Target, a glycosyltransferase subfamily 4-like N-terminal domain-containing protein from Mycobacteriaceae: MRVAIVAESFLPNVNGVSNSVLRILEHLRRTGHEALVIAPDNPPGEPRADRLHDGVRVHRVPARMFPR

Starting design, a 93-residue minibinder: SKITNLKVSLEEDNENLKKIRISFLDEDNEEKESVIYFDKKSGTIILRISSDGPPVFIPEPDDLSAILFDHEGGEYEYPLSKEDFDKFKKLLS

In silico complex, binder last:
Amino acid sequence: MRVAIVAESFLPNVNGVSNSVLRILEHLRRTGHEALVIAPDNPPGEPRADRLHDGVRVHRVPARMFPR
Amino acid sequence: SKITNLKVSLEEDNENLKKIRISFLDEDNEEKESVIYFDKKSGTIILRISSDGPPVFIPEPDDLSAILFDHEGGEYEYPLSKEDFDKFKKLLS
């Protein structure tokens, strides 16, 4: 299957949401699924967040696209 | 661990997207609910994960089982009947 994960938070932030995404990615890898993460970038004025995690593409979007 | 009263329903089905709602009672007889989106054009399953969102329920492609990921870091494997597994397979194709 192809799976896109739309997450309100991801690395480098470490919280319940990012941990859940990491667990799901490991599960998808073990079961042979293709995965994509869509997650916020770091705030303006900080280094850009990574766009690759353990072979999975992470598409970064401005944080304002994820309302609180 | 064993679930009961599994319901899988197609809540929305438009030109581009399916919204699939999943509900069941867990081993503690507590109601659990999850939502899966399916993009019809690409065949992509879309999981939305937020701090105030529902748990994530993923059917296993090769086993009669599913995995629930809750927002508190819990990970639970549930066996599925062939009938319930086939419901997922049909909706996600």

The site combined a target strand with the face of a helix. Binder Ile45, Leu47 and Ile49 paired with that strand through backbone hydrogen bonds to target Arg2, Ala4, Val6 and Glu8. On the helix, binder Phe69 lay against target Arg23, Ile24 and His27, with the histidine also meeting binder Ile67 and Glu60.

All structures and effects on binding described here were computed, not measured. Each candidate was built from, and compared with, the best design so far, called the working design.

## Candidate 1

The p.Thr44Trp and p.Leu47Val variant, modelled with the target, seemed no different as a binder, so the working design stayed. Binder Trp44 kept threonine's contacts with target Arg2, Val3 and Ala4 and reached Glu34, Ala35 and Leu36. Binder Val47 preserved the strand pairing but exchanged target Val3 for Ile5. Binder Val56 lost target Ile24, so gains and losses may have cancelled.

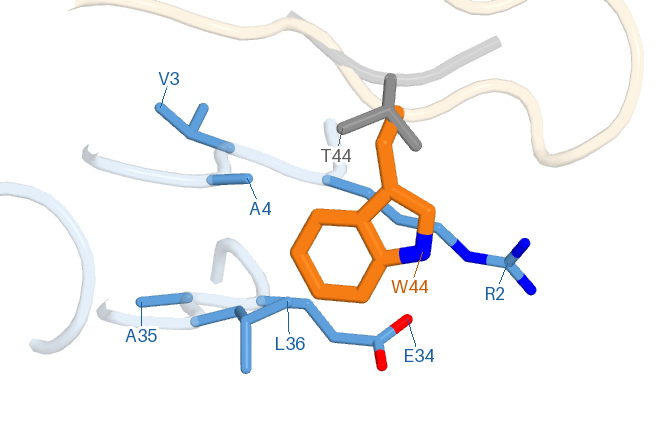
p.Thr44Trp beside target Arg2 to Ala4 and Glu34 to Leu36, with the old side chain gray, the new one orange and target residues blue. In every panel, a dashed line is a polar contact in that particular model; the text follows the consensus of the predictions, so the two can differ.

## Candidate 2

Predicted binding after p.Gly43Gln and p.Ile67Leu was sharply reduced. Binder Gly43 had only grazed target Arg2, while binder Ile67 had rested on target His27. The variant could not be placed reliably, leaving no new contacts to explain the loss. Glycine permits unusual backbone angles, which might matter at the start of the pairing strand.

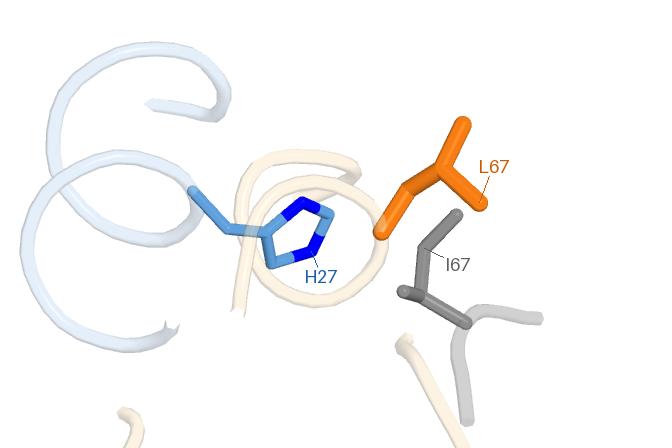
p.Ile67Leu near target His27, with the variant laid onto the working design's pose.

## Candidate 3

Together, p.Ile46Leu and p.Ile49Arg weakened predicted binding. Binder Leu46 made firmer contact with target Ala4. Binder Arg49 kept its backbone hydrogen bonds, but its side chain moved from target Ile5 and Ile24 to Ser20 and Val21. A charged group probably suited this largely hydrophobic space between strand and helix less well than isoleucine.

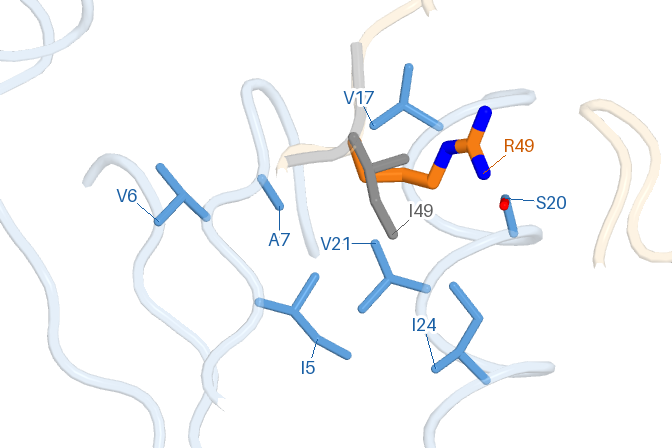
p.Ile49Arg among target Ile5, Ser20, Val21 and Ile24.

## Candidate 4

I'd call p.Ile45Tyr with p.Glu60Asn a heavy loser for predicted binding. Binder Tyr45 retained the strand pairing and its contact with target Met1, and added Val3. The shorter binder Asn60 lost glutamate's hydrogen bond to target His27 and merely brushed Thr31, while binder Val56 slipped off target Ile24. Loosening along the helix may have outweighed the added strand contact.

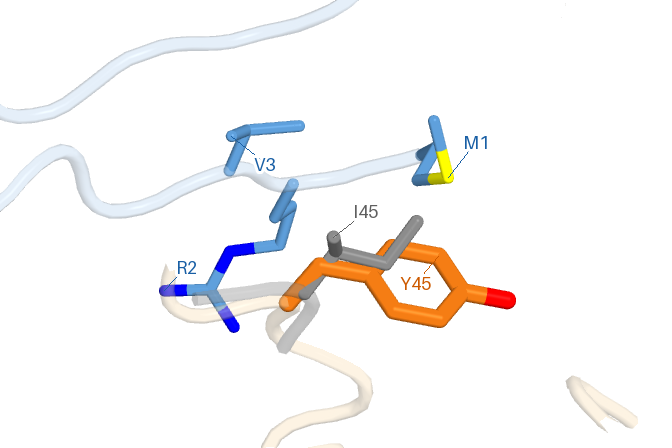
p.Ile45Tyr beside target Met1, Arg2 and Val3.

## Candidate 5

The model indicated that p.Ile58Val and p.Phe69Leu weakened the interface. Binder position 58 was marginal with either side chain, its faint contact shifting from target Ile24 and His27 to Leu28. Binder Phe69 had spanned target Arg23, Ile24 and His27, whereas leucine held only Ile24. The broad ring apparently covered the helix better.

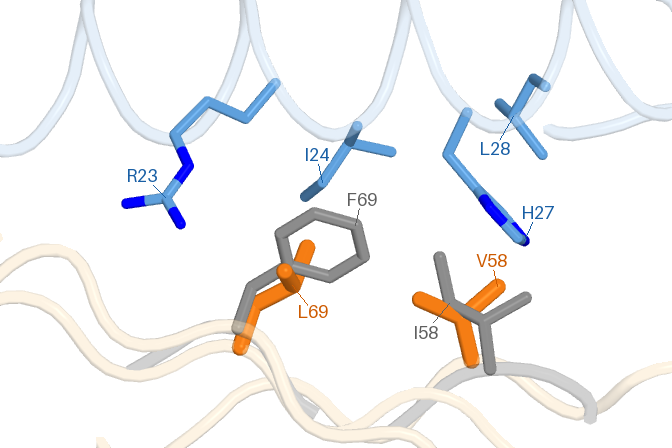
p.Phe69Leu and p.Ile58Val near target Arg23, Ile24, His27 and Leu28.

## Candidate 6

The p.Glu60Gln and p.Ile67Val variant was predicted to bind about as well, and the working design was retained. Binder Gln60 leaned on target His27 instead of hydrogen bonding to it, and the smaller binder Val67 scarcely reached that histidine. The hydrogen bond therefore looked dispensable here, perhaps because glutamine was long enough to stay in contact.

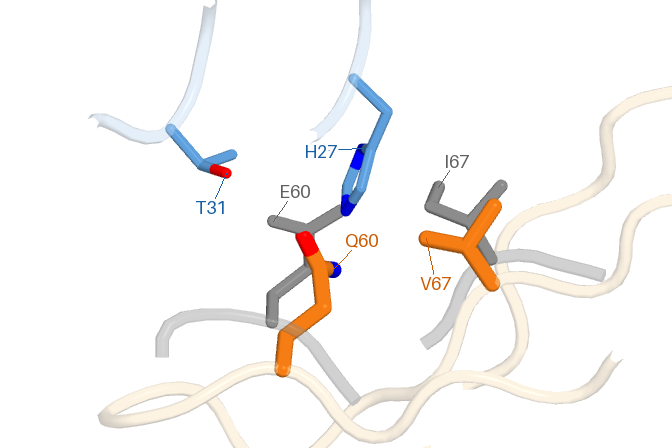
p.Glu60Gln and p.Ile67Val near target His27 and Thr31.

## Candidate 7

Modelled in complex, the p.Arg48Asn and p.Phe69Leu variant appeared to be a weaker binder. Binder position 48 only skimmed target Val6 before and after. Binder Leu69 again kept target Ile24 but gave up Arg23 and His27. The same loss alongside a different partner mutation strengthened the case for phenylalanine, without isolating its effect.

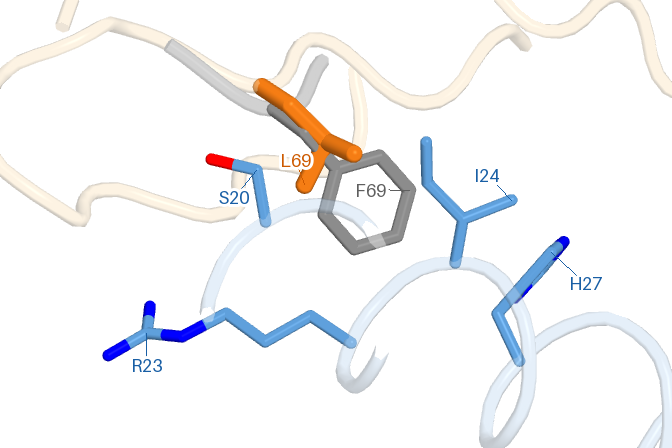
p.Phe69Leu beside target Ser20, Arg23, Ile24 and His27.

## Candidate 8

After p.Glu60Ser and p.Glu77Ile, computed binding was reduced. Binder Ser60 lost the hydrogen bond to target His27 and found no lasting replacement, while binder position 77 stayed clear of the target. With asparagine and serine both falling short of the histidine, length seemed more important than charge at position 60.

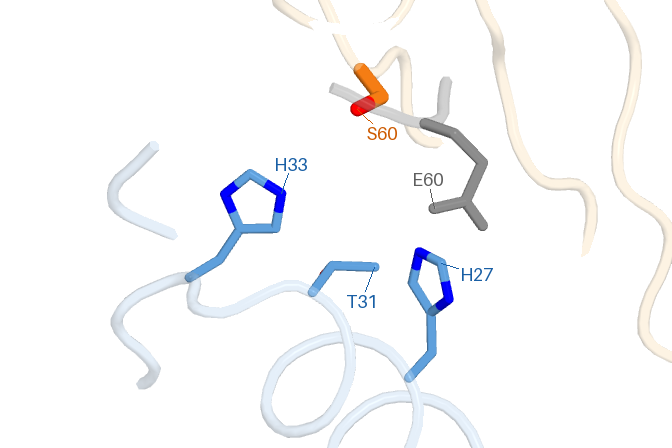
p.Glu60Ser near target His27, Thr31 and His33.

## Candidate 9

The mutations p.Leu47Gln and p.Ile49Ser greatly weakened predicted binding, and no dependable complex emerged. Binder Leu47 had covered target Val3, and binder Ile49 had covered target Ile5 and Ile24. Polar replacements could still offer backbone hydrogen bonds, but presumably removed the hydrophobic packing that supported the paired strands.

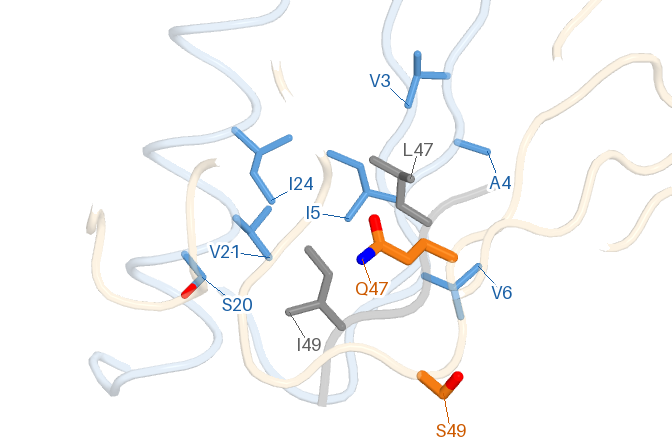
p.Leu47Gln and p.Ile49Ser near target Val3, Ile5 and Ile24, with the variant laid onto the working design's pose.

## Candidate 10

I'd judge p.Gly43Asp with p.Asp70Gln a large loss for predicted binding. Binder Gly43 and Asp70 had only brushed target Arg2 and Ser20, respectively, yet the variant had no trustworthy placement. Such light contacts did not explain the result, although replacing Gly43 had now twice accompanied an unresolved complex.

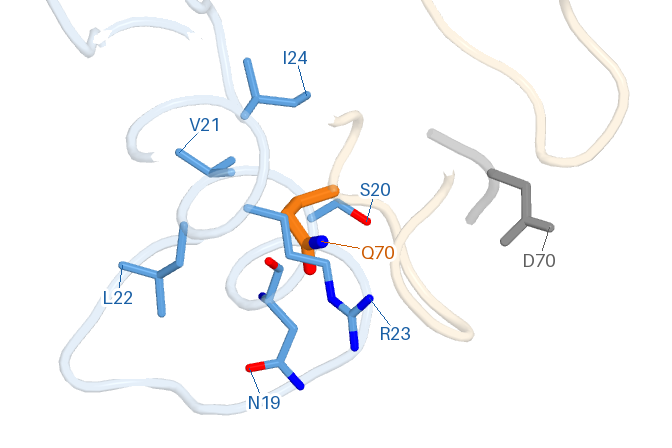
p.Asp70Gln near target Ser20 and Arg23, with the variant laid onto the working design's pose.

## Candidate 11

According to the model, p.Ile67Phe and p.His71Glu strengthened the interface, and both entered the working design. Binder Phe67 lay against target His27 as isoleucine had, plausibly offering the histidine ring a broader, aromatic partner. Binder Glu71 lost histidine's faint contact with target Ser20, and binder Ile49 gained target Val21. The ring was an attractive explanation, but neither mutation was tested alone.

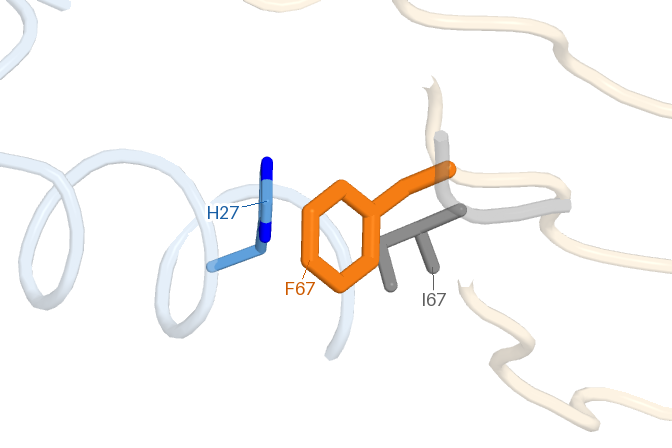
p.Ile67Phe beside target His27.

## Candidate 12

The p.Ile49Val and p.Asp63Asn variant was expected to bind worse. Binder Val49 kept the backbone hydrogen bonds and the contact with target Val21, but no longer reached Ile24. Binder position 63 had no stable target contact in either form. Hydrophobicity alone seemed insufficient at position 49, where isoleucine's extra carbon may have helped fill the space.

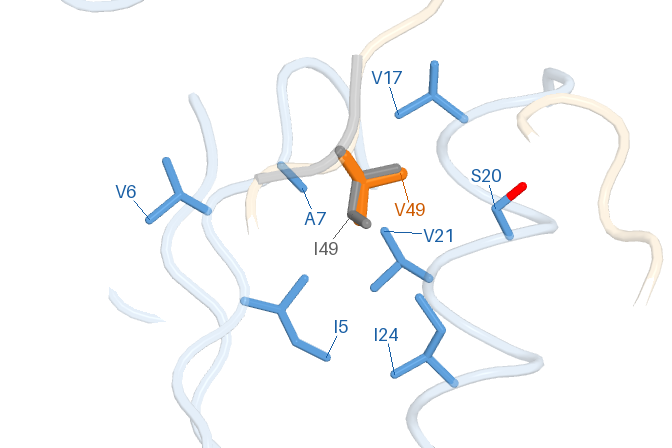
p.Ile49Val near target Val6, Val21 and Ile24.

## Candidate 13

With p.Asp52Pro and p.Gly73Asn, the modelled variant appeared to be a stronger binder, and it became the working design. Neither new residue held a steady target contact, and the backbone hydrogen bond from binder position 73 to target Arg23 disappeared.

The gains lay elsewhere: binder Ser51 settled against target Gly16 and Val17, and binder Phe69 against target Ser20. Meanwhile, binder Ile49 and Ser51 gave up backbone hydrogen bonds to target Glu8, and binder Ser50 stopped resting on it. Proline restricts the backbone and may have turned this loop toward the helix, though its contribution could not be separated from that of Asn73.

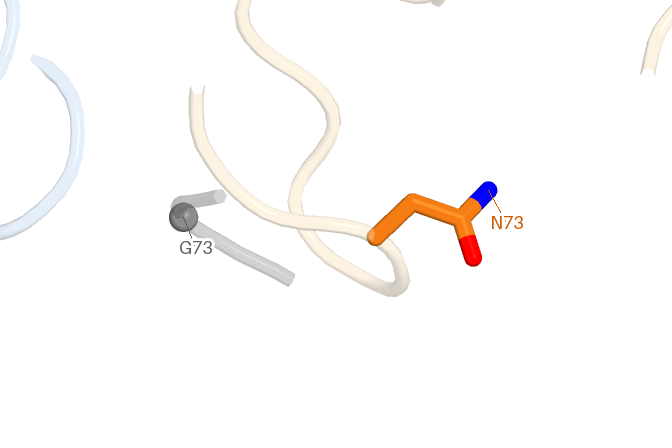
p.Gly73Asn, with the earlier binder laid onto the new pose and no target residue close enough to draw.

## Candidate 14

Predicted binding after p.Leu47Thr and p.Glu75Arg fell steeply, with no credible arrangement of the complex. Threonine put a small, polar side chain where binder Leu47 had met target Val3. Binder Glu75 had sat loosely near target Arg23 and Arg30, so arginine there might have been repelled. Either change could have been responsible.

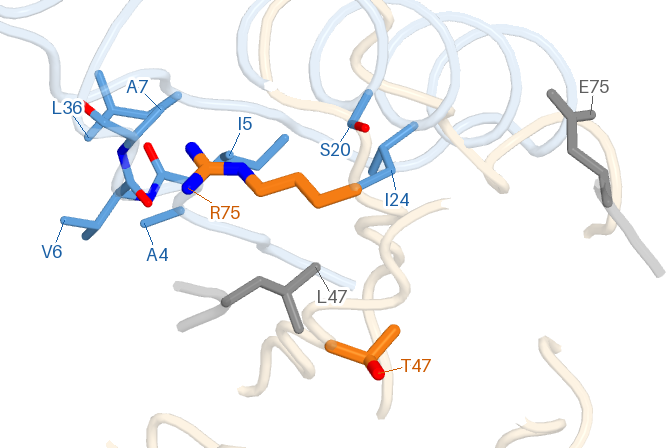
p.Leu47Thr and p.Glu75Arg, with target residues including Ala4, Ile5, Val6 and Ile24 and the variant laid onto the working design's pose.

## Candidate 15

Introducing p.Gly43Pro and p.Ser51His weakened computed binding. Binder Pro43, like glycine, hardly met target Arg2. Binder His51 left target Gly16 and Val17, and both it and binder Ile49 formed backbone hydrogen bonds to target Glu8. Restoring those bonds was not enough, perhaps because the bulkier histidine could not nestle against the helix as serine had.

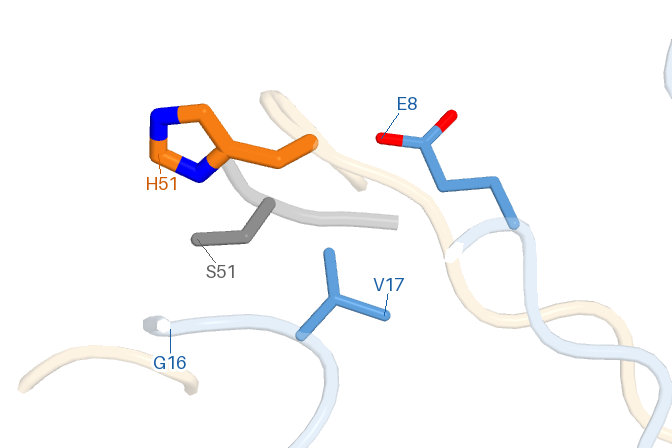
p.Ser51His near target Glu8, Gly16 and Val17.

## Candidate 16

I'd count p.Ser42Trp with p.Phe67Arg as a loser for predicted binding. Binder Trp42 kept the backbone hydrogen bond to target Arg2 without adding contacts. Binder Arg67 still lay on target His27, but binder Glu60 lost a hydrogen bond to target His33. Binder Ser51 also swung from target Gly16 and Val17 back to Glu8. A flexible, charged side chain may have supported the helix contacts less well than a ring.

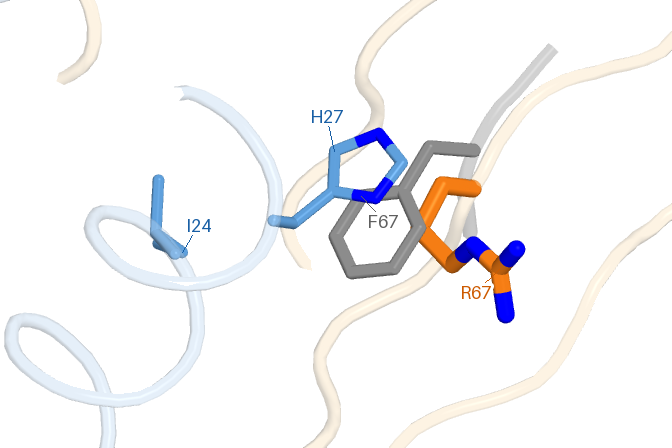
p.Phe67Arg beside target Ile24 and His27.

## Candidate 17

In the model, p.Ile46Phe and p.Phe69Asp severely weakened the interface. Binder Phe46 pressed against target Ala4, but binder Asp69 lost phenylalanine's contacts with target Ser20 and Arg23, and the binder shifted. A new salt bridge between binder Arg48 and target Glu8 did not compensate. Aspartate formed no stable pairing with target Arg23, suggesting that this spot needed surface coverage more than an opposite charge.

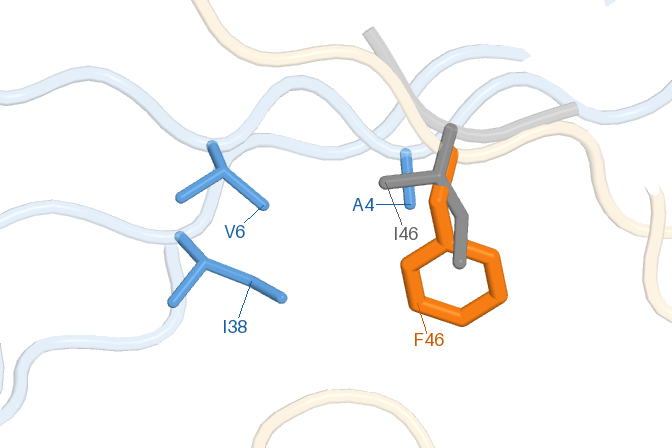
p.Ile46Phe near target Ala4, Val6 and Ile38.

## Candidate 18

The p.Gly43Asn and p.Leu47Met variant was predicted to bind worse. Binder Asn43 stayed marginal to target Arg2, while binder Met47 kept the strand pairing and traded target Val3 for Ile5. Binder Glu75 gained a salt bridge to target Arg30, but binder Ser42 lost its hydrogen bond to target Arg2, and binder Ser51 left target Gly16 and Val17. Loosening at both ends of the strand probably outweighed the gain.

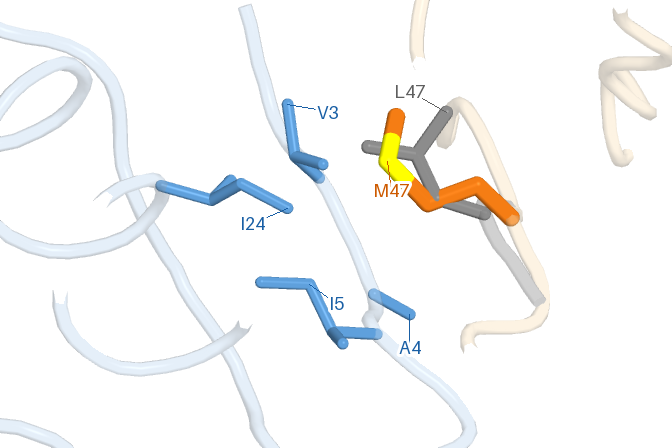
p.Leu47Met among target Val3, Ala4, Ile5 and Ile24.

## The resulting design

Candidate 13 was the best overall: SKITNLKVSLEEDNENLKKIRISFLDEDNEEKESVIYFDKKSGTIILRISSPGPPVFIPEPDDLSAFLFDEENGEYEYPLSKEDFDKFKKLLS

It carried p.Asp52Pro, p.Ile67Phe, p.His71Glu and p.Gly73Asn. Its interface was modelled with confidence, and it was predicted to bind better than the starting design.

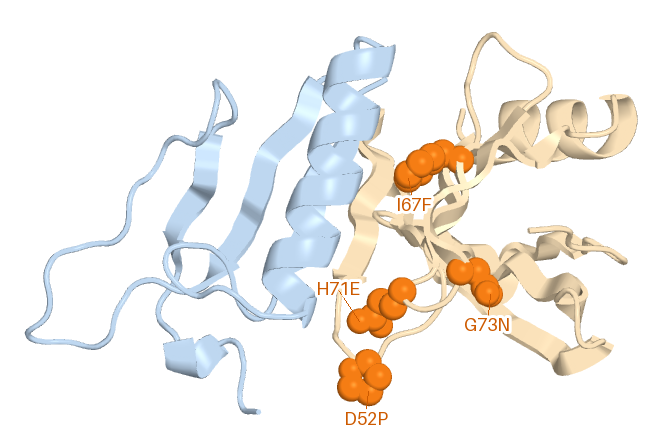
The whole final complex, with the target pale blue, the binder pale orange and side chains that differ from the start as orange spheres.

## What this target wanted

The predictions favored a binder strand paired with target Arg2, Ala4 and Val6, backed by hydrophobic side chains at binder positions 45, 47 and 49. Isoleucine fitted best at 49, reaching target Val21 and Ile24. Leucine was retained at 47, with valine tolerated alongside Trp44.

Against the helix, they favored binder Phe69 over target Ser20 and Arg23, binder Phe67 on target His27, and a long polar residue, glutamate or glutamine, at binder position 60. The small binder Ser51 sat against target Gly16 and Val17 in the design carrying Pro52 and Asn73.

Because mutations came in pairs, the cautions remained inferences. The predictions disfavored polar residues at binder positions 47 and 49, shortening at 49 or 60, and loss of the rings at 67 and 69. Every candidate replacing binder Gly43 also fared worse, despite its minimal contact. Extra hydrogen bonds or salt bridges did not make up for lost packing against the helix.